The target is a bacterial NusG-like N-terminal domain-containing protein.

Target sequence: MDKEWFVIRTKSRQENLAKEHYSRQGFSVYLPVIKKTIRHARRVSDTVRPFFPGYLFLYLAPNERDWTAISSTIGSIGPVHFGDNYPSVPSSIISNLKTLEDDKGHIANLIEYSRLQKGDKIRIMHGELEGLDGIYVELRGEDRAMILLDFLQRRVTATVPLTAIEAG

Starting binder, a nanobody numbered sequentially along its chain: QVQLQESGGGLVQPGGSLRLSCAASGSNFSLLTMGWYRQAPGKQREQVATINILGREFYADSVKGRFTISRDNAKNTVYLQMNSLKPEDTAVYYCNANRFFWAPFGDESWGQGTQVTVSS

The predicted pose of the binder on its target:
Amino acid sequence: MDKEWFVIRTKSRQENLAKEHYSRQGFSVYLPVIKKTIRHARRVSDTVRPFFPGYLFLYLAPNERDWTAISSTIGSIGPVHFGDNYPSVPSSIISNLKTLEDDKGHIANLIEYSRLQKGDKIRIMHGELEGLDGIYVELRGEDRAMILLDFLQRRVTATVPLTAIEAG
Amino acid sequence: QVQLQESGGGLVQPGGSLRLSCAASGSNFSLLTMGWYRQAPGKQREQVATINILGREFYADSVKGRFTISRDNAKNTVYLQMNSLKPEDTAVYYCNANRFFWAPFGDESWGQGTQVTVSS
Repeated sequence: MDKEWFVIRTKSRQENLAKEHYSRQGFSVYLPVIKKTIRHARRVSDTVRPFFPGYLFLYLAPNERDWTAISSTIGSIGPVHFGDNYPSVPSSIISNLKTLEDDKGHIANLIEYSRLQKGDKIRIMHGELEGLDGIYVELRGEDRAMILLDFLQRRVTATVPLTAIEAG
Repeated sequence: QVQLQESGGGLVQPGGSLRLSCAASGSNFSLLTMGWYRQAPGKQREQVATINILGREFYADSVKGRFTISRDNAKNTVYLQMNSLKPEDTAVYYCNANRFFWAPFGDESWGQGTQVTVSS
């Protein structure tokens, strides 16, 4: 039976824990992660976070594995399923994810902006408008976002660098 | 929903060249990972080349050095320049566009395909 990719739901903030335990069981595990820049108390640091919070992927032959053991793994809620079936993930999706990774296996933070849709909630993470919440409207040019925010009890439009916002 | 339209396929002799184009509409093109896949009769569809939103390119081993993927964000178009064509390159070539969201699945769109035939 050919191996396929399957989606595993993990417990909140336990994606790495689940990956670790799946790896110990001999599973081929893919947990895509994204580099995030965090500004706190005038410090700038990079962190690595799951690209899909609460999810990871397993590469396995579906007829050769005990699905109960998959569901009972520490950190895991279990495989995503529809009825009695565990849908596989197209290999093109996994291949495209891997093309986004740098030489350390991390997806660049700029990729996060490819996930924004009109109406998404955002927070301004630095700059003159730091700390304000807004609504993403559209991309302006290649590196800026037009957003709607409430300022002094008025709804206003602002254009800020993409790197200054985080999806909420 | 992204709509994709391929063009540029045809009949070519071994050693020849073709340039495929794929025009995208219905989404911001600069946010799409674009790719070319191909499917020969009786075989599974396989990745040929991919160019992501950062401009990084990937090629299948079978086409490295002969094919070049490129994108023109101003024209919402991705290209596949195919040189030194071999009969083994005969297939329907499909354009692919992908964008990721919160869930592990993103939107994935395929074109209708364009036939490339390499024969003497």

Nothing here is measured: all structures and effects on binding are computed predictions.

## Mutant 1: Asn52→Ser

What Asn52→Ser in the binder's CDR2 is predicted to do is strengthen binding. Asn52 donates a hydrogen bond to the backbone of target Thr99 and rests against Leu100, both in a helix. The shorter serine gives up that bond and only grazes the two residues.

Elsewhere, framework Tyr37 gains hydrogen bonds to target Asn96 and the backbone of Ser92, and binder Arg56 reaches target Asp102. A smaller side chain may let the binder settle more comfortably along the helix, which would outweigh the lost bond. Ser52 joins the parent sequence, the best design so far.

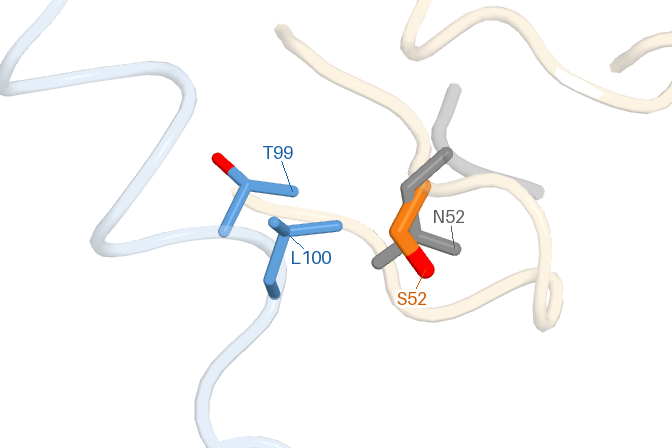
Asn52→Ser beside target Thr99 and Leu100, with the old side chain in gray, the new one in orange and target residues in blue. These views use one predicted model apiece and draw its polar contacts as dashes; the text follows the consensus of the predictions, so the two can differ.

## Mutant 2: Phe101→Thr and Trp102→Phe

The predicted effect of Phe101→Thr and Trp102→Phe, both in CDR3, is favorable. Phe101 lies against target Arg115 and Gln117 and makes a backbone hydrogen bond to Arg115, while threonine keeps just the Gln117 contact in this model. Trp102 touches target Glu112 and Arg115, and the phenylalanine replacing it sits against Arg115, Leu116 and Ala167. Binder Phe100 loses its contact with target Phe52.

The smaller ring at 102 may fit better against the nonpolar leucine and alanine, but the swaps arrive together, so neither can be given the credit. Both are carried forward.

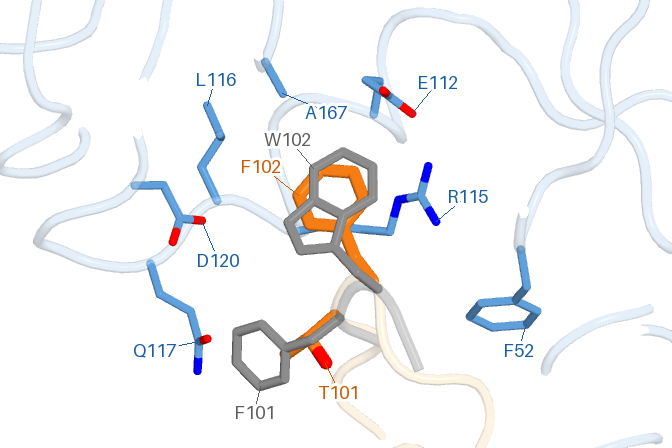
Phe101→Thr and Trp102→Phe with target residues including Glu112, Arg115, Leu116, Gln117 and Ala167.

## Mutant 3: Leu31→Trp

Adding Leu31→Trp to the binder's CDR1 should make binding weaker. Leucine touches only target Ser114. Tryptophan keeps that contact and extends to target Tyr113, Leu139 and Leu162.

An aromatic ring against such hydrophobic residues looks attractive, so the contacts do not explain the decline. One possibility is that a side chain this large is awkward to accommodate here. The parent sequence keeps Leu31.

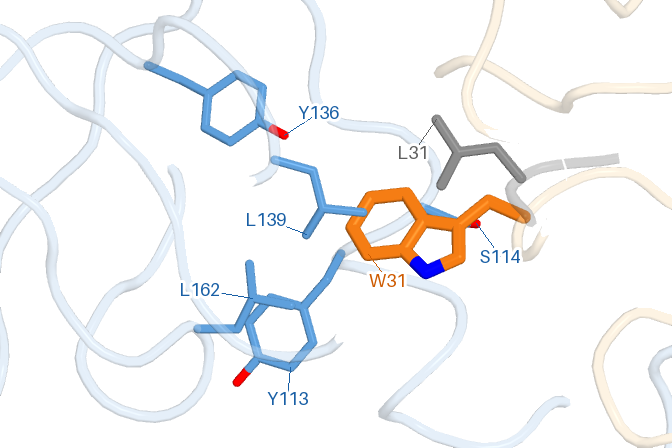
Leu31→Trp near target Tyr113, Ser114, Leu139 and Leu162.

## Mutant 4: Pro104→Val

Pro104→Val in CDR3 likely makes the binder much looser than the parent sequence. Proline nestles into a hydrophobic patch formed by target Val7, Phe52, Tyr55 and Phe57. With valine, the binder cannot be placed reliably on the target, so there are no new contacts to compare.

Valine is nonpolar and similar in size, which suggests that hydrophobicity alone is not enough. Proline's ring restricts the backbone and may hold the loop in a shape that fits the patch. Pro104 stays.

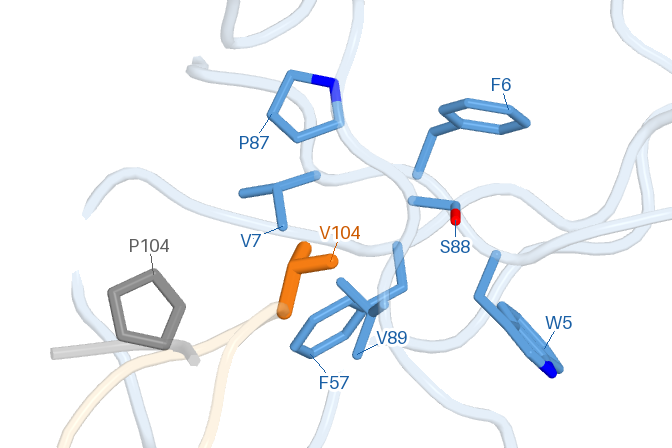
Pro104→Val, with the mutant laid onto the parent's pose, near target residues including Val7, Phe57 and Val89.

## Mutant 5: Gly106→Trp

What Gly106→Trp does in the prediction is tighten binding. This CDR3 glycine has no side chain and makes no consistent contact. Tryptophan spreads across target Phe52, Phe57, Val89 and Ile93, aromatic and aliphatic residues well suited to a broad, mostly nonpolar ring.

The rest of the loop adjusts. Binder Phe105 now meets target Phe52 and Tyr55, and binder Ala103 gains a backbone hydrogen bond to target Gln117, while Pro104 lets go of target Val7, Phe52 and Tyr55. The gain plausibly comes from covering the hydrophobic patch more fully. Trp106 enters the parent sequence.

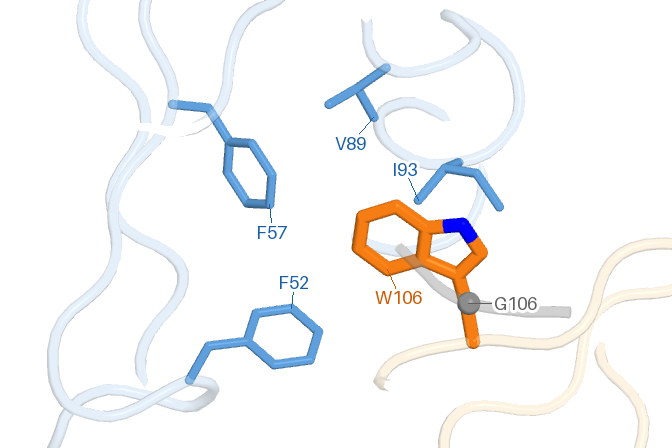
Gly106→Trp with target Phe52, Phe57, Val89 and Ile93.

## Mutant 6: Leu31→Arg

The computed effect of Leu31→Arg on binding is detrimental. Arginine retains the leucine's contact with target Ser114 and adds a hydrogen bond to the backbone of Leu116. However, binder Thr101 loses its Gln117 contact and the backbone hydrogen bond to Arg115 that it makes in the current parent. Binder Ser52 also slips off target Thr99.

The long, charged side chain seems to intrude on a stretch of the target that CDR3 already holds. As with tryptophan, reaching farther from this CDR1 position brings no predicted benefit, and the swap is dropped.

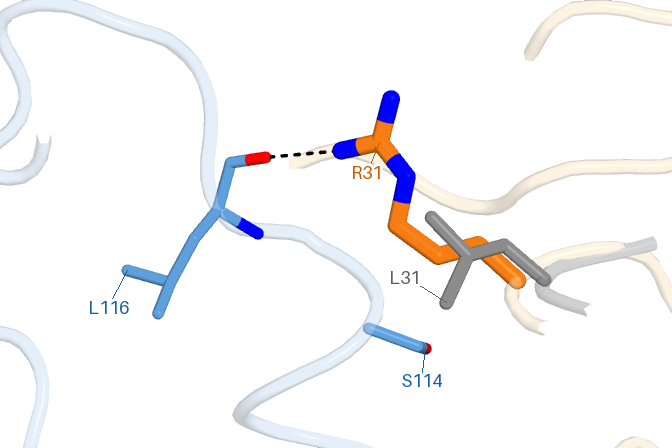
Leu31→Arg beside target Ser114 and Leu116.

## Mutant 7: Phe105→Tyr

Adding Phe105→Tyr to CDR3 is expected to weaken binding. Phenylalanine lies against target Phe52 and Tyr55, whereas tyrosine only brushes Phe52. Binder Pro104 returns to those two residues, but Trp106 loses target Phe52, Ala103 loses its backbone bond to target Gln117, and Ser52 loses target Thr99.

The only chemical difference is a hydroxyl group. Burying one without a hydrogen-bond partner is costly, and that cost or the extra length may push the ring off the aromatic patch. The parent sequence keeps Phe105.

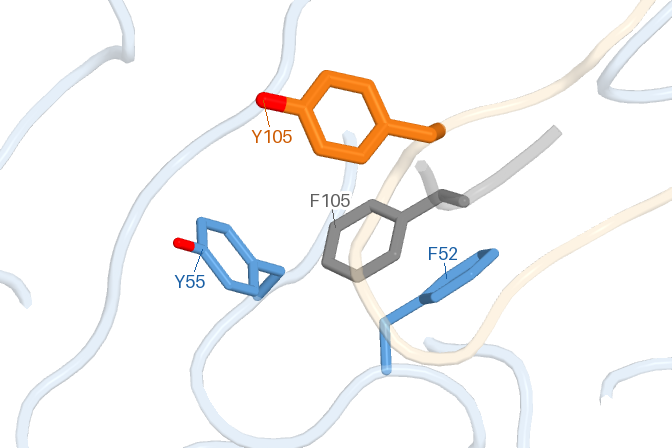
Phe105→Tyr beside target Phe52 and Tyr55.

## Mutant 8: Phe102→Ile and Trp106→Glu

Together, Phe102→Ile and Trp106→Glu likely make a far looser binder than the parent sequence. In the parent, Phe102 contacts target Glu112, Arg115, Leu116 and Ala167, and Trp106 covers target Phe52, Phe57, Val89 and Ile93. The mutant yields no dependable model of the complex.

Isoleucine trades a flat ring for a branched chain, and glutamate brings a charge to a hydrophobic surface. Either could be harmful, and this mutant cannot separate them. Neither CDR3 swap is kept.

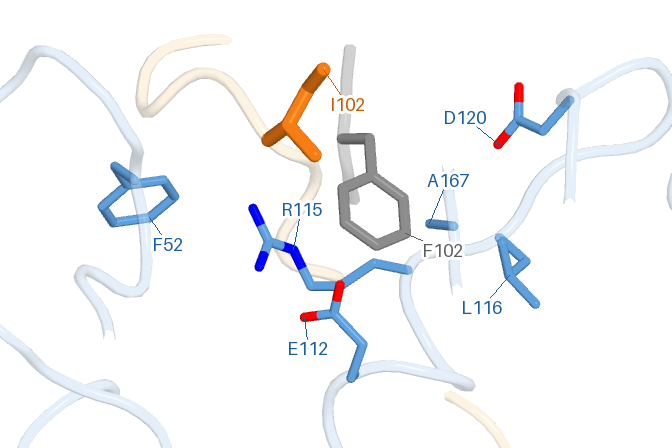
The Phe102→Ile swap with target residues including Glu112, Arg115, Leu116 and Ala167.

## Mutant 9: Phe100→Val

What Phe100→Val is modelled to do is weaken binding severely. This CDR3 phenylalanine sits between the target's Phe51 and Phe52 and the helix face bearing Ile93, Asn96, Leu97 and Leu100. Valine reaches only Phe51 and Leu97.

The changes spread along the loop. Binder Phe102 loses target Glu112, Phe105 loses target Phe52, and Ala103 loses its bond to target Gln117, although Pro104 picks up target Val7 and Tyr55. Phe100 appears to be an anchor whose pocket valine is too small to fill, and it is retained.

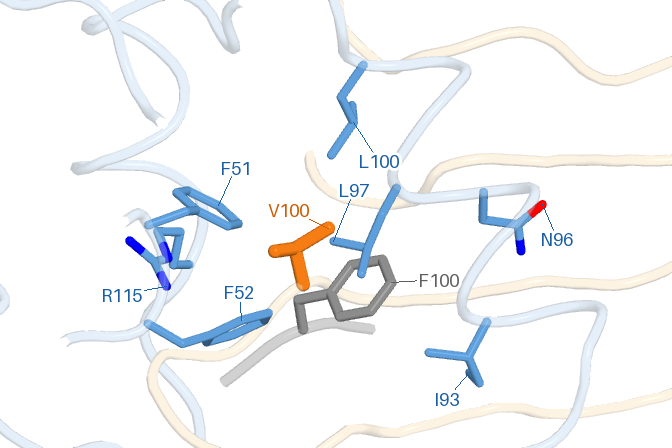
Phe100→Val among target Phe51, Phe52, Ile93, Asn96, Leu97 and Leu100.

## Mutant 10: Asn98→Leu

The predicted effect of Asn98→Leu in CDR3 is essentially neutral. Asparagine makes only glancing contact with target Ile93 and Asn96, and leucine presses against both.

Nearby contacts are reshuffled. Binder Gln47 and Thr50 gain hydrogen bonds to target Asn96 as Tyr37 loses its own, and Gln47 also meets target Ser92. Binder Thr50 and Ser52 both leave target Thr99. The closer nonpolar contact may be offset by this shift along the helix. The parent sequence is unchanged.

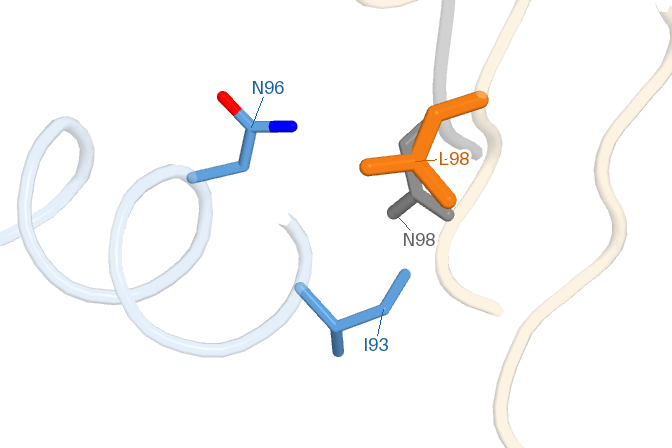
Asn98→Leu beside target Ile93 and Asn96.

## Mutant 11: Thr101→Asp

Adding Thr101→Asp to CDR3 should make binding much weaker. Threonine touches target Gln117, and its backbone hydrogen bonds to Arg115. Aspartate does neither and merely skims target Phe52 and Arg115. Binder Phe102 loses target Glu112 and Leu116, and Leu54 loses target Ile111, while Pro104 gains target Val7 and Tyr55.

An acid near Arg115 might look promising, but no salt bridge appears. Both phenylalanine and threonine can support the backbone bond, so the trouble may be a charge that is costly to strip of water. Thr101 stays.

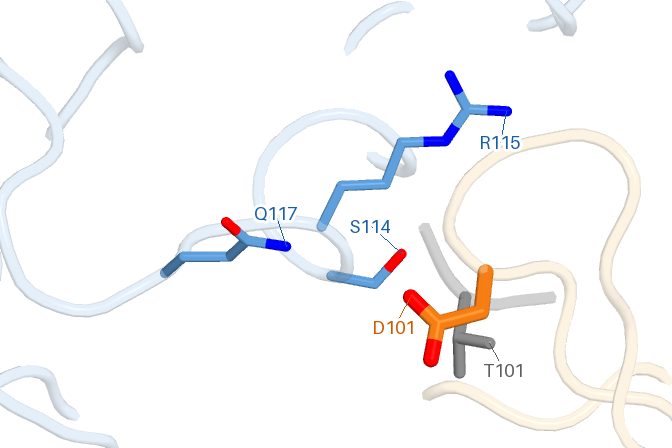
Thr101→Asp near target Ser114, Arg115 and Gln117.

## Mutant 12: Leu54→Glu

Leu54→Glu in CDR2 likely leaves the binder neither tighter nor looser than the parent sequence. Both side chains lean on target Ile111, and the only contact lost is between binder Phe100 and target Ile93.

Glutamate's methylene groups can probably stand in for leucine while its charge faces water, as would be expected at the rim of an interface. The swap is not carried forward.

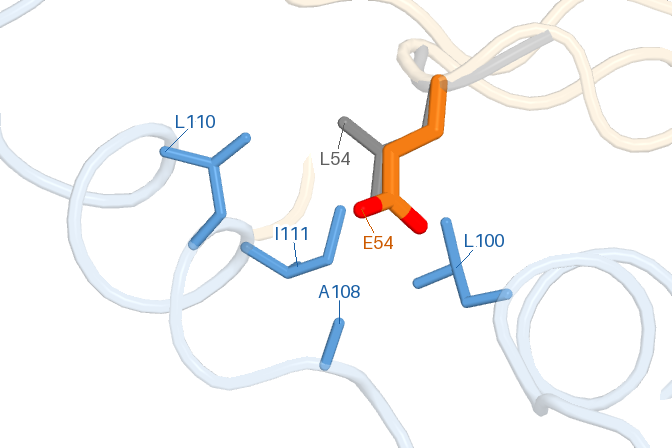
Leu54→Glu near target Leu100, Ala108, Leu110 and Ile111.

## Mutant 13: Asn98→Val

What Asn98→Val is predicted to do is strengthen binding. Like leucine, valine turns the asparagine's light touch on target Ile93 and Asn96 into firm contact. Binder Tyr37 again loses its hydrogen bond to target Asn96, and Phe100 loses target Ile93, but this time binder Thr50 and Ser52 stay on target Thr99.

Since leucine gives no predicted gain, nonpolar character cannot be the whole explanation. The more compact valine may fill the space without displacing its neighbors. Val98 joins the parent sequence.

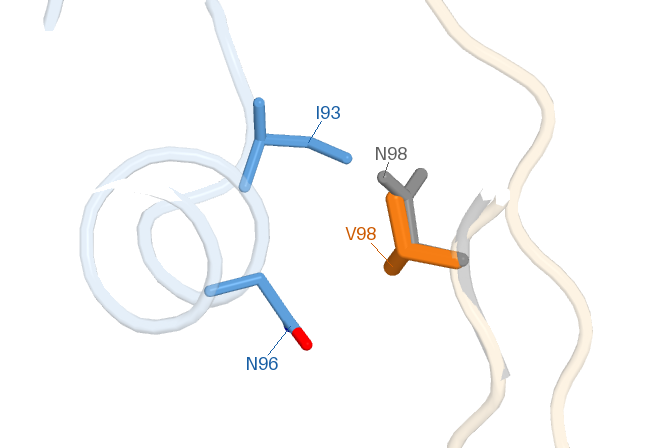
Asn98→Val beside target Ile93 and Asn96.

## Mutant 14: Leu31→Asn

The computed effect of Leu31→Asn on binding is about neutral. Asparagine touches target Ser114 just as leucine does, and no other contacts change.

Set beside the tryptophan and arginine mutants, this suggests that size matters more than hydrophobicity at this CDR1 position. A polar residue about as large as leucine is tolerated, while the longer ones are disfavored. The parent sequence keeps Leu31.

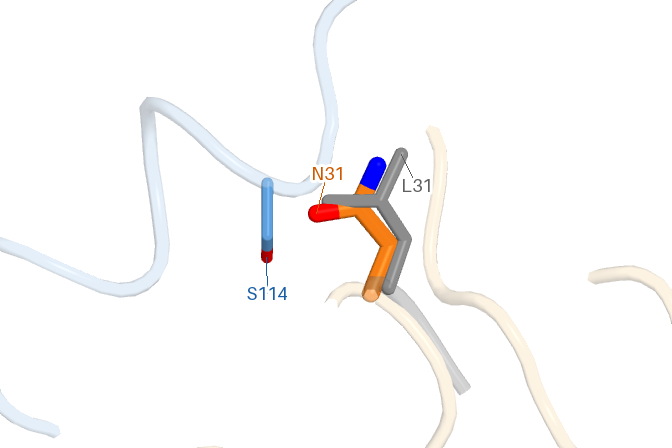
Leu31→Asn beside target Ser114.

## Mutant 15: Phe58→Tyr

Adding Phe58→Tyr to CDR2 should make little difference to binding. Either ring only grazes target Thr99, so the hydroxyl can presumably stay in water. The same substitution carries a predicted cost at binder position 105, where the ring is engaged with the target's aromatic patch. Phe58 is kept.

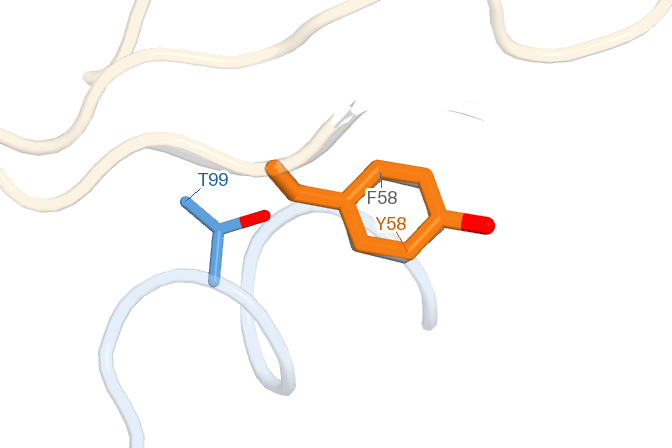
Phe58→Tyr beside target Thr99.

## The final design and what the target favors

The best design overall is mutant 13, which carries Asn52→Ser, Asn98→Val, Phe101→Thr, Trp102→Phe and Gly106→Trp. It is predicted to bind far better than the starting nanobody, and its interface is modelled with confidence.

Final sequence: QVQLQESGGGLVQPGGSLRLSCAASGSNFSLLTMGWYRQAPGKQREQVATISILGREFYADSVKGRFTISRDNAKNTVYLQMNSLKPEDTAVYYCNAVRFTFAPFWDESWGQGTQVTVSS

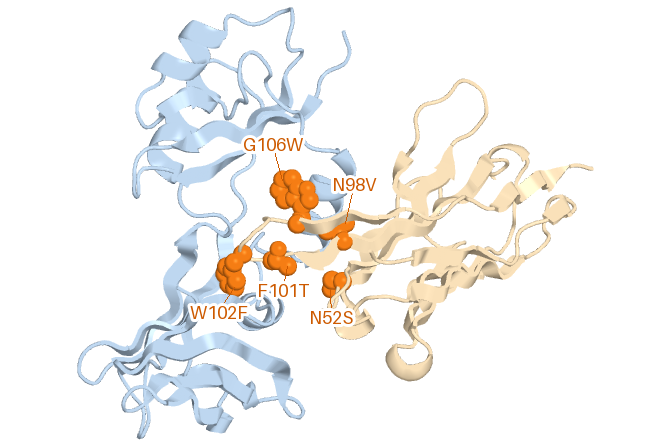
The whole final complex, with the target in pale blue, the binder in pale orange and the side chains that differ from the start as orange spheres.

Above all, the predictions favor a CDR3 that lays large nonpolar rings on the target's hydrophobic surface. Binder Phe100 fills the space bounded by target Phe51, Phe52, Leu97 and Leu100. Binder Phe105 meets target Phe52 and Tyr55, and Trp106 covers target Phe52, Phe57, Val89 and Ile93. Proline is favored at binder position 104, perhaps for loop shape, since it makes no steady contact in the final model.

The target segment from Ser114 to Gln117 is held by backbone hydrogen bonds with binder Arg99, Thr101 and Ala103. An uncharged residue at 101 suits this arrangement, with Phe102 alongside against target Leu116 and Ala167. Along the target helix from Ser92 to Leu100, the models prefer compact side chains: serine at binder position 52 and valine at 98. Binder Gln47 and Glu108 add hydrogen bonds to that helix, and Arg56 forms a salt bridge with target Asp103, though none of these three binder positions is varied here.

The predictions argue against a small side chain at binder position 100, an acid at 101, valine at 104, a ring hydroxyl at 105, losing the rings at 102 and 106 together, and long or bulky residues at 31. They tolerate polar groups at the apparent rim, where Asn31, Glu54 and Tyr58 each leave predicted binding about the same.